The target is the bacterial molybdopterin synthase sulfur carrier subunit.

Target sequence: MKLNVLLFGVTKEIIGESPQQIEIQGETVKDLRDHLLNNYSKLSGLNSLMIAVNNEYAENDLQLKESDEIALIPPVSGG

Starting nanobody, numbered sequentially along its chain: DVQLQASGGGSVQAGGSLRLSCVASQNISSFDYMGWYRQVPGSQRERVALIIDDYTLYAGSVEGRFTISRDNAKNSIYLQMNNLKPEDSAVYYCRAEGSYSYWGQGTQVTVSS

The two are predicted to dock like this:
Amino acid sequence: MKLNVLLFGVTKEIIGESPQQIEIQGETVKDLRDHLLNNYSKLSGLNSLMIAVNNEYAENDLQLKESDEIALIPPVSGG
Amino acid sequence: DVQLQASGGGSVQAGGSLRLSCVASQNISSFDYMGWYRQVPGSQRERVALIIDDYTLYAGSVEGRFTISRDNAKNSIYLQMNNLKPEDSAVYYCRAEGSYSYWGQGTQVTVSS
């Protein structure tokens, strides 16, 4: 499925310009998270990648639609 | 040295409204993002709302009832809380992310049925 993803902060440096079209195998937030971590290894150095869907924080099991507004929120500073 | 002061908490009956304010000691345009968290005793702080640039996002449990906003001229963010429920009772903390993570002291919100 093809997803339109808003990027902020360091996620733009790792992935590219916002918004970014990202094609994934699967249909859940977890599938998107796994795709991102597998294809952009620098994201795994971030303590916690937060995914928002339609202006809400999203759980891993949430089903995605290609019409969804998705945003990657940079995690808090490690410390 | 960044300080955040949260205020506007109080007691209200279910269905009521409150507006929280968080004032920063420096220009809030210098932070990467800001937001609100809440904590019930014995639990971890949970995310309530966040504002980054012009993008806002909310916990599902408050979506449609709470609104986060920002006023750069007053170095402040706000949380407008409408249609309050007893489960919204918590200490509310503001947060700012910049060079470090900064937290306010918290303001108590109590919603009675």
């Amino acid at each position: 499925m093809k997803l339109n993803v808003l990027l902020f902060g360091v996620t733009k440096e790792i992935i590219g310009e916002s918004p970014q079209q990202i094609e994934i195998q699967g249909e859940t937030v977890k599938d998107l998270r796994d795709h991102l971590l597998n294809n952009y290894s620098k994201l795994s150095g971030l303590n916690s990648l937060m995914i928002a869907v339609n202006n809400e924080y999203a759980e891993n099991d949430l089903q995605l639609k290609e019409s969804d507004e998705i945003a990657l929120i940079p995690p808090v500073s490690g410390g | 040295d960044v300080q955040l002061q949260a205020s506007g908490g109080g007691s209200v009956q279910a269905g009521g409204s409150l507006r929280l304010s968080c004032v920063a000691s420096q220009n809030i345009s210098s932070f990467d993002y800001m937001g609100w968290y809440r904590q019930v005793p014995g639990s971890q702080r949970e995310r309530v709302a966040l504002i980054i640039d012009d993008y806002t996002l909310y916990a599902g449990s408050v979506e449609g009832r709470f609104t986060i906003s920002r006023d750069n001229a007053k170095n402040s963010i706000y949380l407008q809380m409408n249609n309050l429920k007893p489960e919204d009772s918590a200490v509310y903390y503001c947060r700012a992310e910049g060079s470090y993570s900064y937290w306010g002291q918290g303001t108590q919100v109590t919603v009675s049925s």

All structures and binding outcomes here come from prediction, not from measurement.

In the first step, the Leu50 to Met variant is predicted to bind about as well as the starting design. This CDR2 residue lies against target Ile73, and methionine keeps that contact while also reaching target Met50. One flexible hydrophobic side chain seems able to stand in for another, and leucine stays.

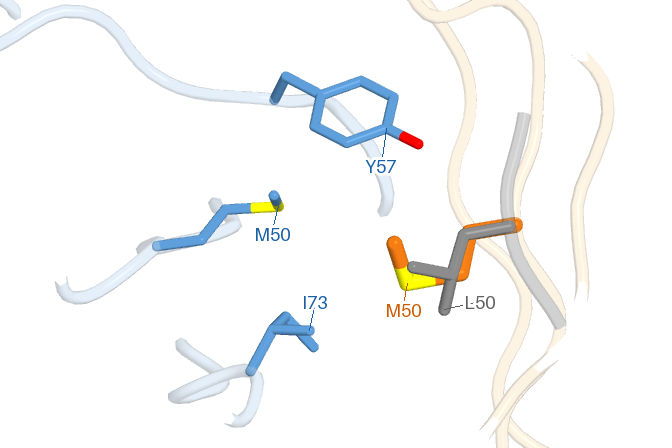
Leu50 to Met near target Met50, Tyr57 and Ile73, with the old side chain gray, the new one orange and target residues blue. Dashes in these pictures mark polar contacts in a single prediction; some don't hold up in repeat predictions, and the text doesn't count them.

With Tyr55 to Trp and Leu57 to Asp, both in CDR2, predicted binding strength shrinks sharply. Tyr55 had covered a hydrophobic patch of target Leu6, Phe8, Ala52, Ala71 and Ile73, and Leu57 lay beside it, touching target Ala52, Tyr57 and Ile73 among others. The variant cannot be placed reliably. Added bulk or a buried charge could be responsible, and neither substitution is kept.

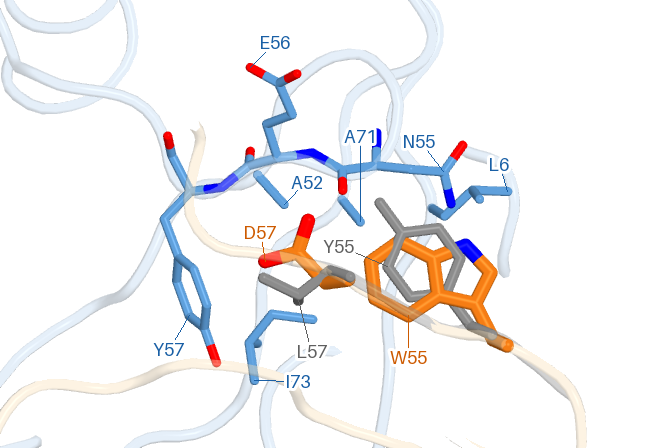
Tyr55 to Trp and Leu57 to Asp, overlaid on the earlier pose, near target Leu6, Ala52, Tyr57 and Ile73.

Next come Leu50 to Pro and Tyr55 to Val, and predicted binding worsens greatly. No dependable complex emerges. Proline may distort the binder's strand beside target Ile73, and valine may be too short to cover the patch, but the two effects cannot be separated.

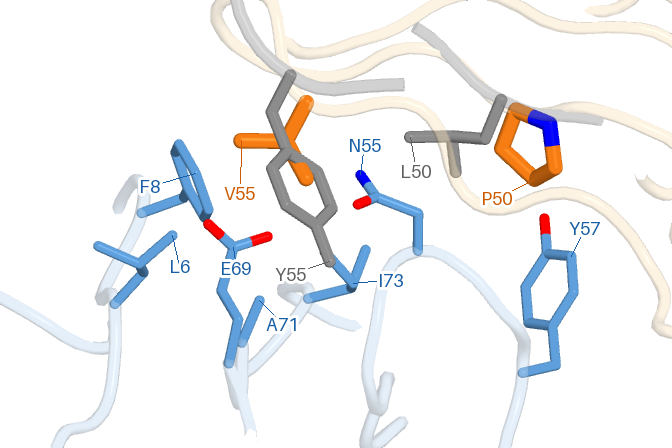
Leu50 to Pro and Tyr55 to Val, overlaid on the earlier pose, near target Leu6, Phe8, Ala71 and Ile73.

When Tyr58 to Arg is introduced, predicted binding improves. This CDR2 position pairs backbone to backbone with target Asn55 and Tyr57. Arginine preserves the pairing and adds a hydrogen bond to the Asn55 backbone, while binder Asp53 comes against target Phe8. A positive charge may also suit the neighbouring target Glu56. The variant becomes the current lead.

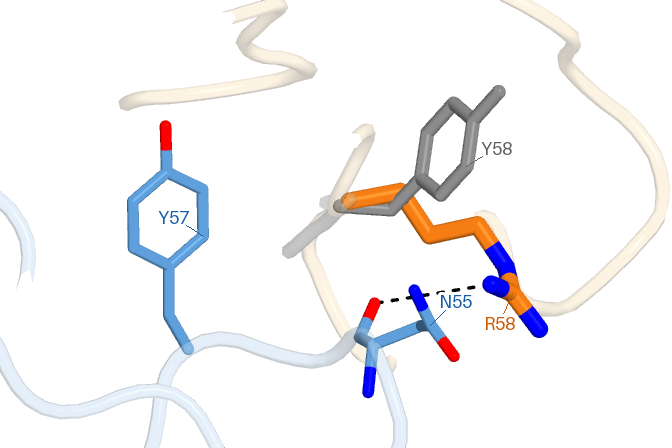
Tyr58 to Arg beside target Asn55 and Tyr57.

For Ile52 to Ala together with Arg58 to Tyr, we would expect far weaker binding than the current lead's. Ile52, in CDR2, had rested on target Phe8 and Pro74, and the variant has no reliable pose. Since the starting design accommodates Tyr58, the shortened side chain at 52 is the likelier cause, though it is not tested alone.

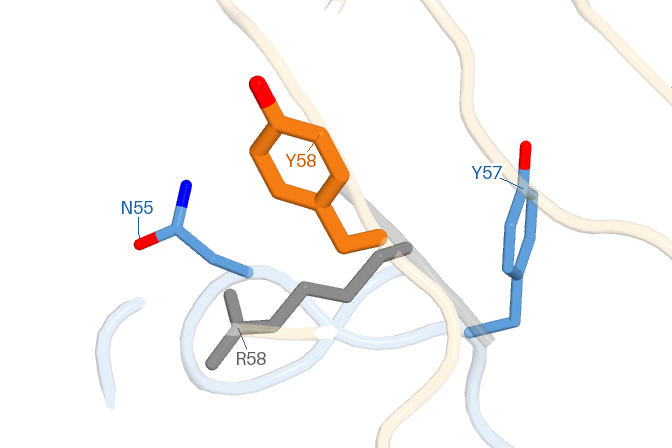
Arg58 to Tyr beside target Asn55 and Tyr57.

Given Arg95 to His and Tyr100 to Lys in CDR3, predicted binding rises. Before and after, these positions only graze target Val76 and Ser77, respectively. The visible gain is in CDR1, where Tyr33 settles against target Met50, Ile73 and Pro74, suggesting an indirect effect that cannot be assigned to either substitution. Both enter the current lead.

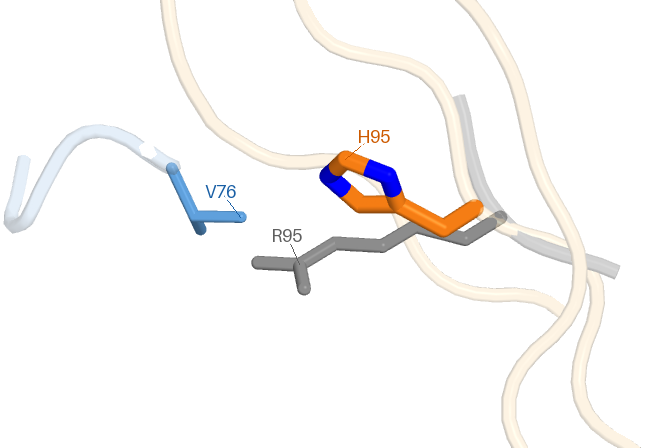
Arg95 to His beside target Val76.

The Ser101 to Arg variant is predicted to be a weaker binder than the current lead. This CDR3 serine hydrogen-bonds with target Ser77, whereas arginine merely brushes Ser77 and Gly79. Binder Tyr33 also loses its bonds to the backbone of target Pro75 and Val76. A small polar residue appears to suit the target's tail better, and serine is retained.

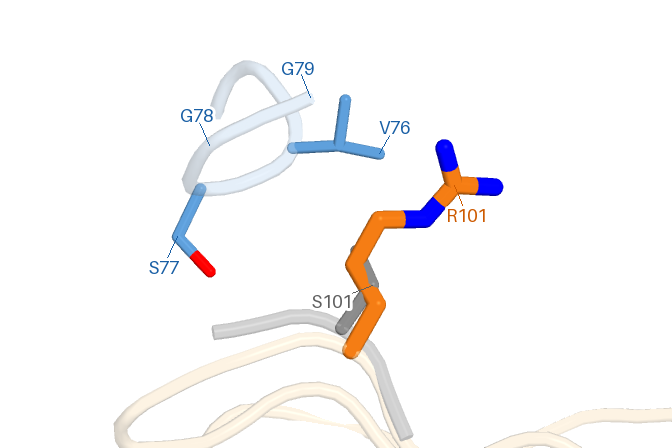
Ser101 to Arg near target Val76, Ser77, Gly78 and Gly79.

With Tyr55 to Ser and Ser101 to Thr, predicted binding strength falls steeply. No trustworthy pose remains. Serine would leave target Leu6, Phe8 and Ile73 uncovered, which seems more disruptive than adding a methyl group beside target Ser77, although neither substitution is isolated.

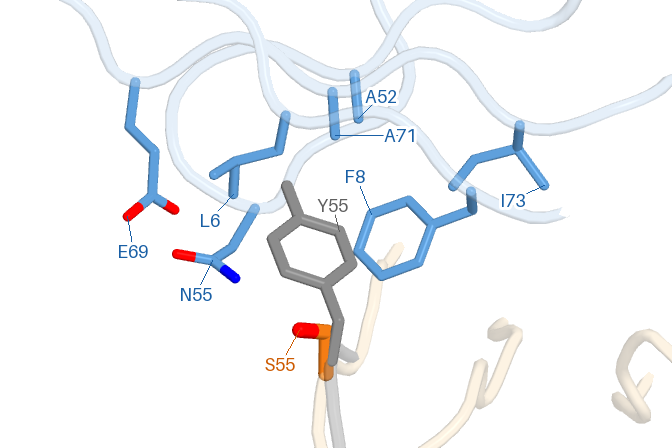
Tyr55 to Ser, overlaid on the earlier pose, near target Leu6, Phe8, Ala71 and Ile73.

The next step pairs Thr56 to Gly with Ser101 to Tyr, and predicted binding is much worse. Glycine keeps the CDR2 backbone bond to target Asn55. Tyr101 touches target Ser77 and Gly79 but lacks serine's backbone-mediated bonds, and binder Tyr33 slips from target Met50 and Ile73 toward Val76. Bulk at 101 or a looser CDR2 could each underlie the loss.

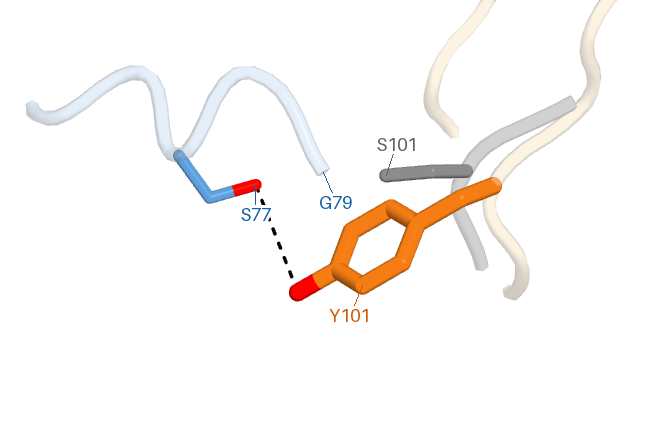
Ser101 to Tyr near target Ser77 and Gly79, with the old binder overlaid on the new pose.

When Ser30 to Ile is introduced, predicted binding is essentially unchanged. Neither residue at this CDR1 position makes lasting contact with the target, so the added hydrophobic surface apparently has nothing to meet. Serine stays.

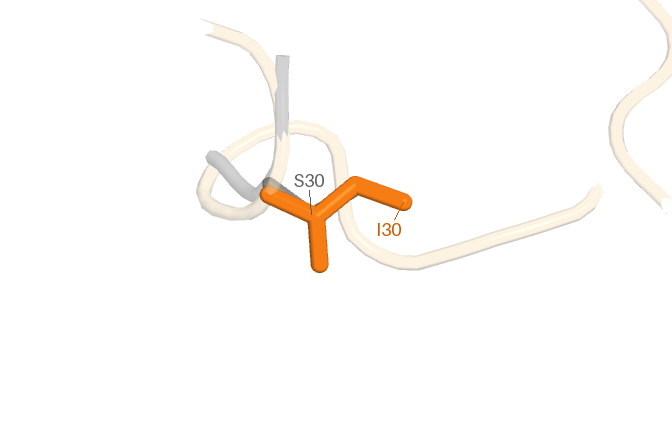
Ser30 to Ile, with no target residue close enough to draw.

For Asp53 to Phe, we would expect weaker binding than the current lead's. The CDR2 aspartate sits against target Phe8, but phenylalanine scarcely reaches it. A salt bridge that binder Arg58 makes with target Glu56 in the current lead also disappears. The larger residue may shift the loop instead of pairing ring with ring.

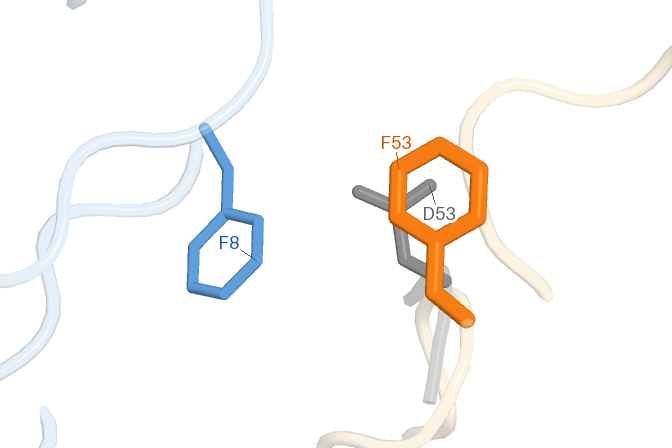
Asp53 to Phe beside target Phe8.

Given Ile52 to Ser, predicted binding drops sharply. Isoleucine lies against target Phe8 and Ile73, and with a small polar residue in its place the binder finds no convincing pose. This agrees with the earlier alanine variant and points to a need for hydrophobic bulk.

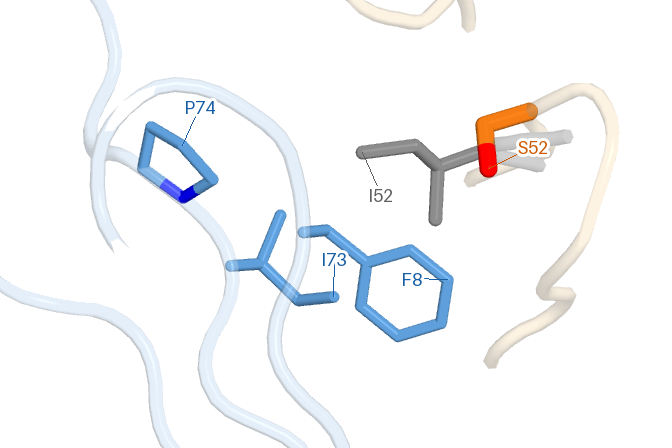
Ile52 to Ser, overlaid on the earlier pose, near target Phe8, Ile73 and Pro74.

The Tyr55 to Phe variant is predicted to be a far weaker binder. The ring still meets target Leu6, Phe8 and Ala71 but leaves Asn55 and Ile73. Binder Leu50 also loses target Met50 and Ile73, and binder Leu57 loses target Ala52. Only a hydroxyl has been removed, so that group may help seat the ring and its neighbours, though no specific hydrogen bond accounts for this.

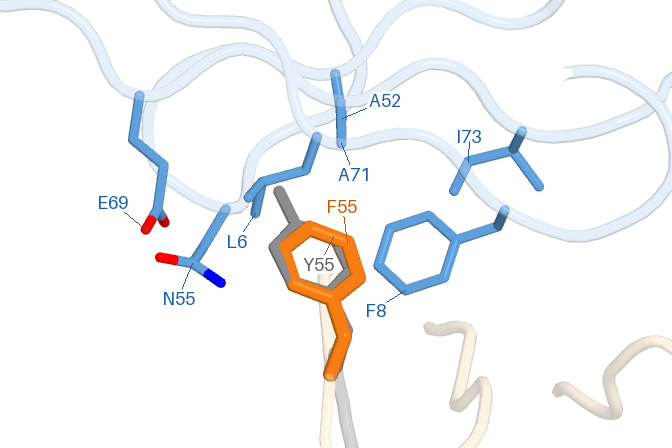
Tyr55 to Phe near target Leu6, Phe8, Asn55, Ala71 and Ile73.

For Glu97 to Arg in CDR3, predicted binding strength shrinks. Arginine still touches target Val76 and bonds to Ser77, but the bonds from binder residues 97 and 101 to the Ser77 backbone are gone. A carboxylate can accept a hydrogen bond from a backbone amide, as arginine's side chain cannot, which may explain the preference.

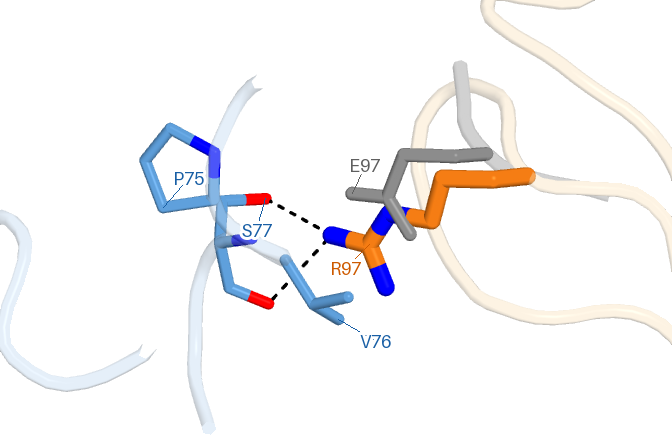
Glu97 to Arg near target Pro75, Val76 and Ser77.

Tyr33 to His follows, and predicted binding improves. Tyrosine had touched target Met50, Ile73 and Pro74 and bonded to the backbone from Pro74 to Val76. Histidine keeps only the bond to Pro74, so the contacts do not explain the gain. The variant becomes the current lead.

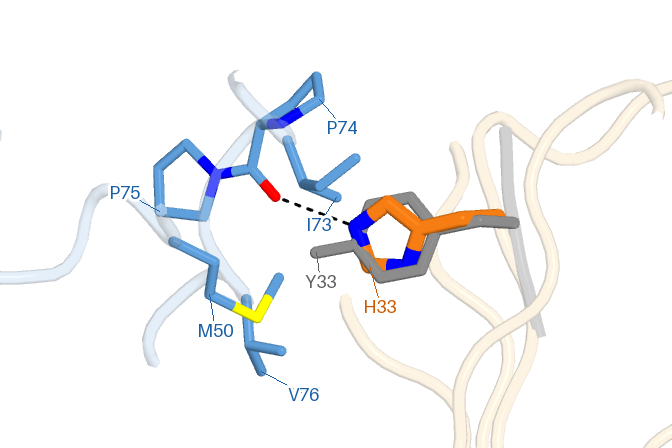
Tyr33 to His near target Met50, Ile73, Pro74, Pro75 and Val76.

When Leu50 to Trp is introduced, predicted binding is greatly weakened. Tryptophan keeps target Ile73 but loses Met50, while binder Tyr55 parts from target Ala52 and Ile73, and binder Asp53 from target Phe8. Since methionine is tolerated here, the wide, rigid ring probably crowds the interface.

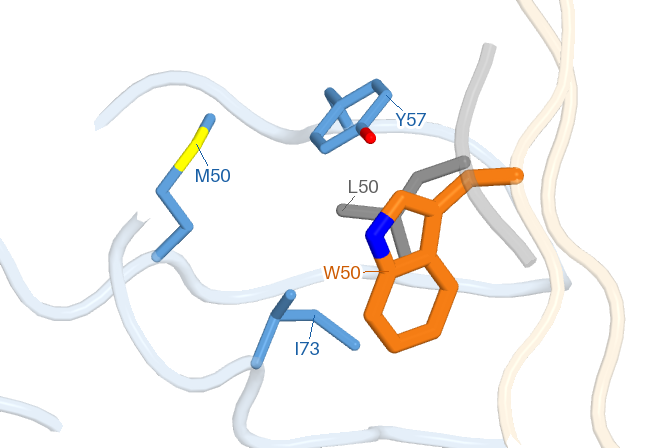
Leu50 to Trp near target Met50, Tyr57 and Ile73.

For Leu57 to Gln, we would expect much weaker binding than the current lead's. Leucine nestles against target Ala52, Asn55 and Tyr57, and the variant yields no reliable complex. Glutamine is similar in size, so polarity is the likely problem, consistent with the earlier variant carrying aspartate here.

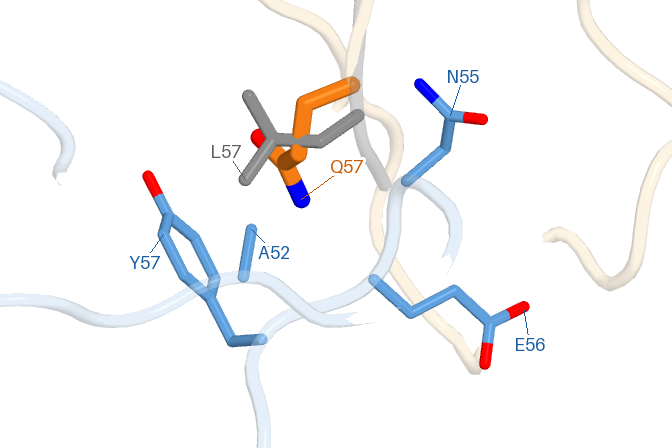
Leu57 to Gln near target Ala52, Asn55, Glu56 and Tyr57.

Given Arg58 to Asp, predicted binding drops steeply. Backbone pairing with target Asn55 and Tyr57 survives, but the salt bridge to target Glu56 gives way to neighbouring negative charges, and binder His33 loses its bond to target Pro74. Charge plausibly explains the order at this position: arginine, then tyrosine, then aspartate.

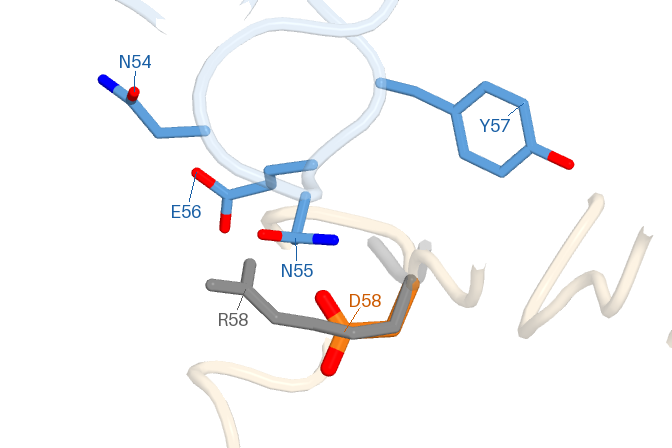
Arg58 to Asp near target Asn54, Asn55, Glu56 and Tyr57.

The best design overall carries Tyr33 to His, Tyr58 to Arg, Arg95 to His and Tyr100 to Lys. Its interface is confidently modelled, and it is predicted to bind far better than the starting design.

Final sequence: DVQLQASGGGSVQAGGSLRLSCVASQNISSFDHMGWYRQVPGSQRERVALIIDDYTLRAGSVEGRFTISRDNAKNSIYLQMNNLKPEDSAVYYCHAEGSKSYWGQGTQVTVSS

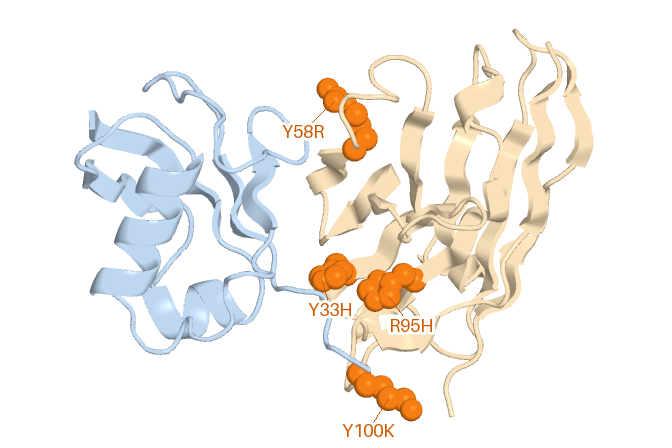
The final complex, with the target pale blue, the binder pale orange and side chains that differ from the start as orange spheres.

The predictions favor a binder whose CDR2 fits closely over the target's hydrophobic face around Leu6, Phe8, Ala52, Ala71 and Ile73. That means tyrosine, hydroxyl included, at binder position 55, leucine or methionine at 50, and aliphatic residues such as Ile52 and Leu57. Binder position 58 pairs with the backbone of target Asn55 and Tyr57 and does best with a positive charge near target Glu56. Along the target's tail, the predictions favor binder His33 at Pro74, and binder Glu97 and Ser101 as hydrogen-bonding partners for Ser77, with His95 and Lys100 supported only as a pair. They argue against polar residues at binder positions 52 and 57, large rings at 50 and 53, an acid at 58, and arginine at 97 or 101.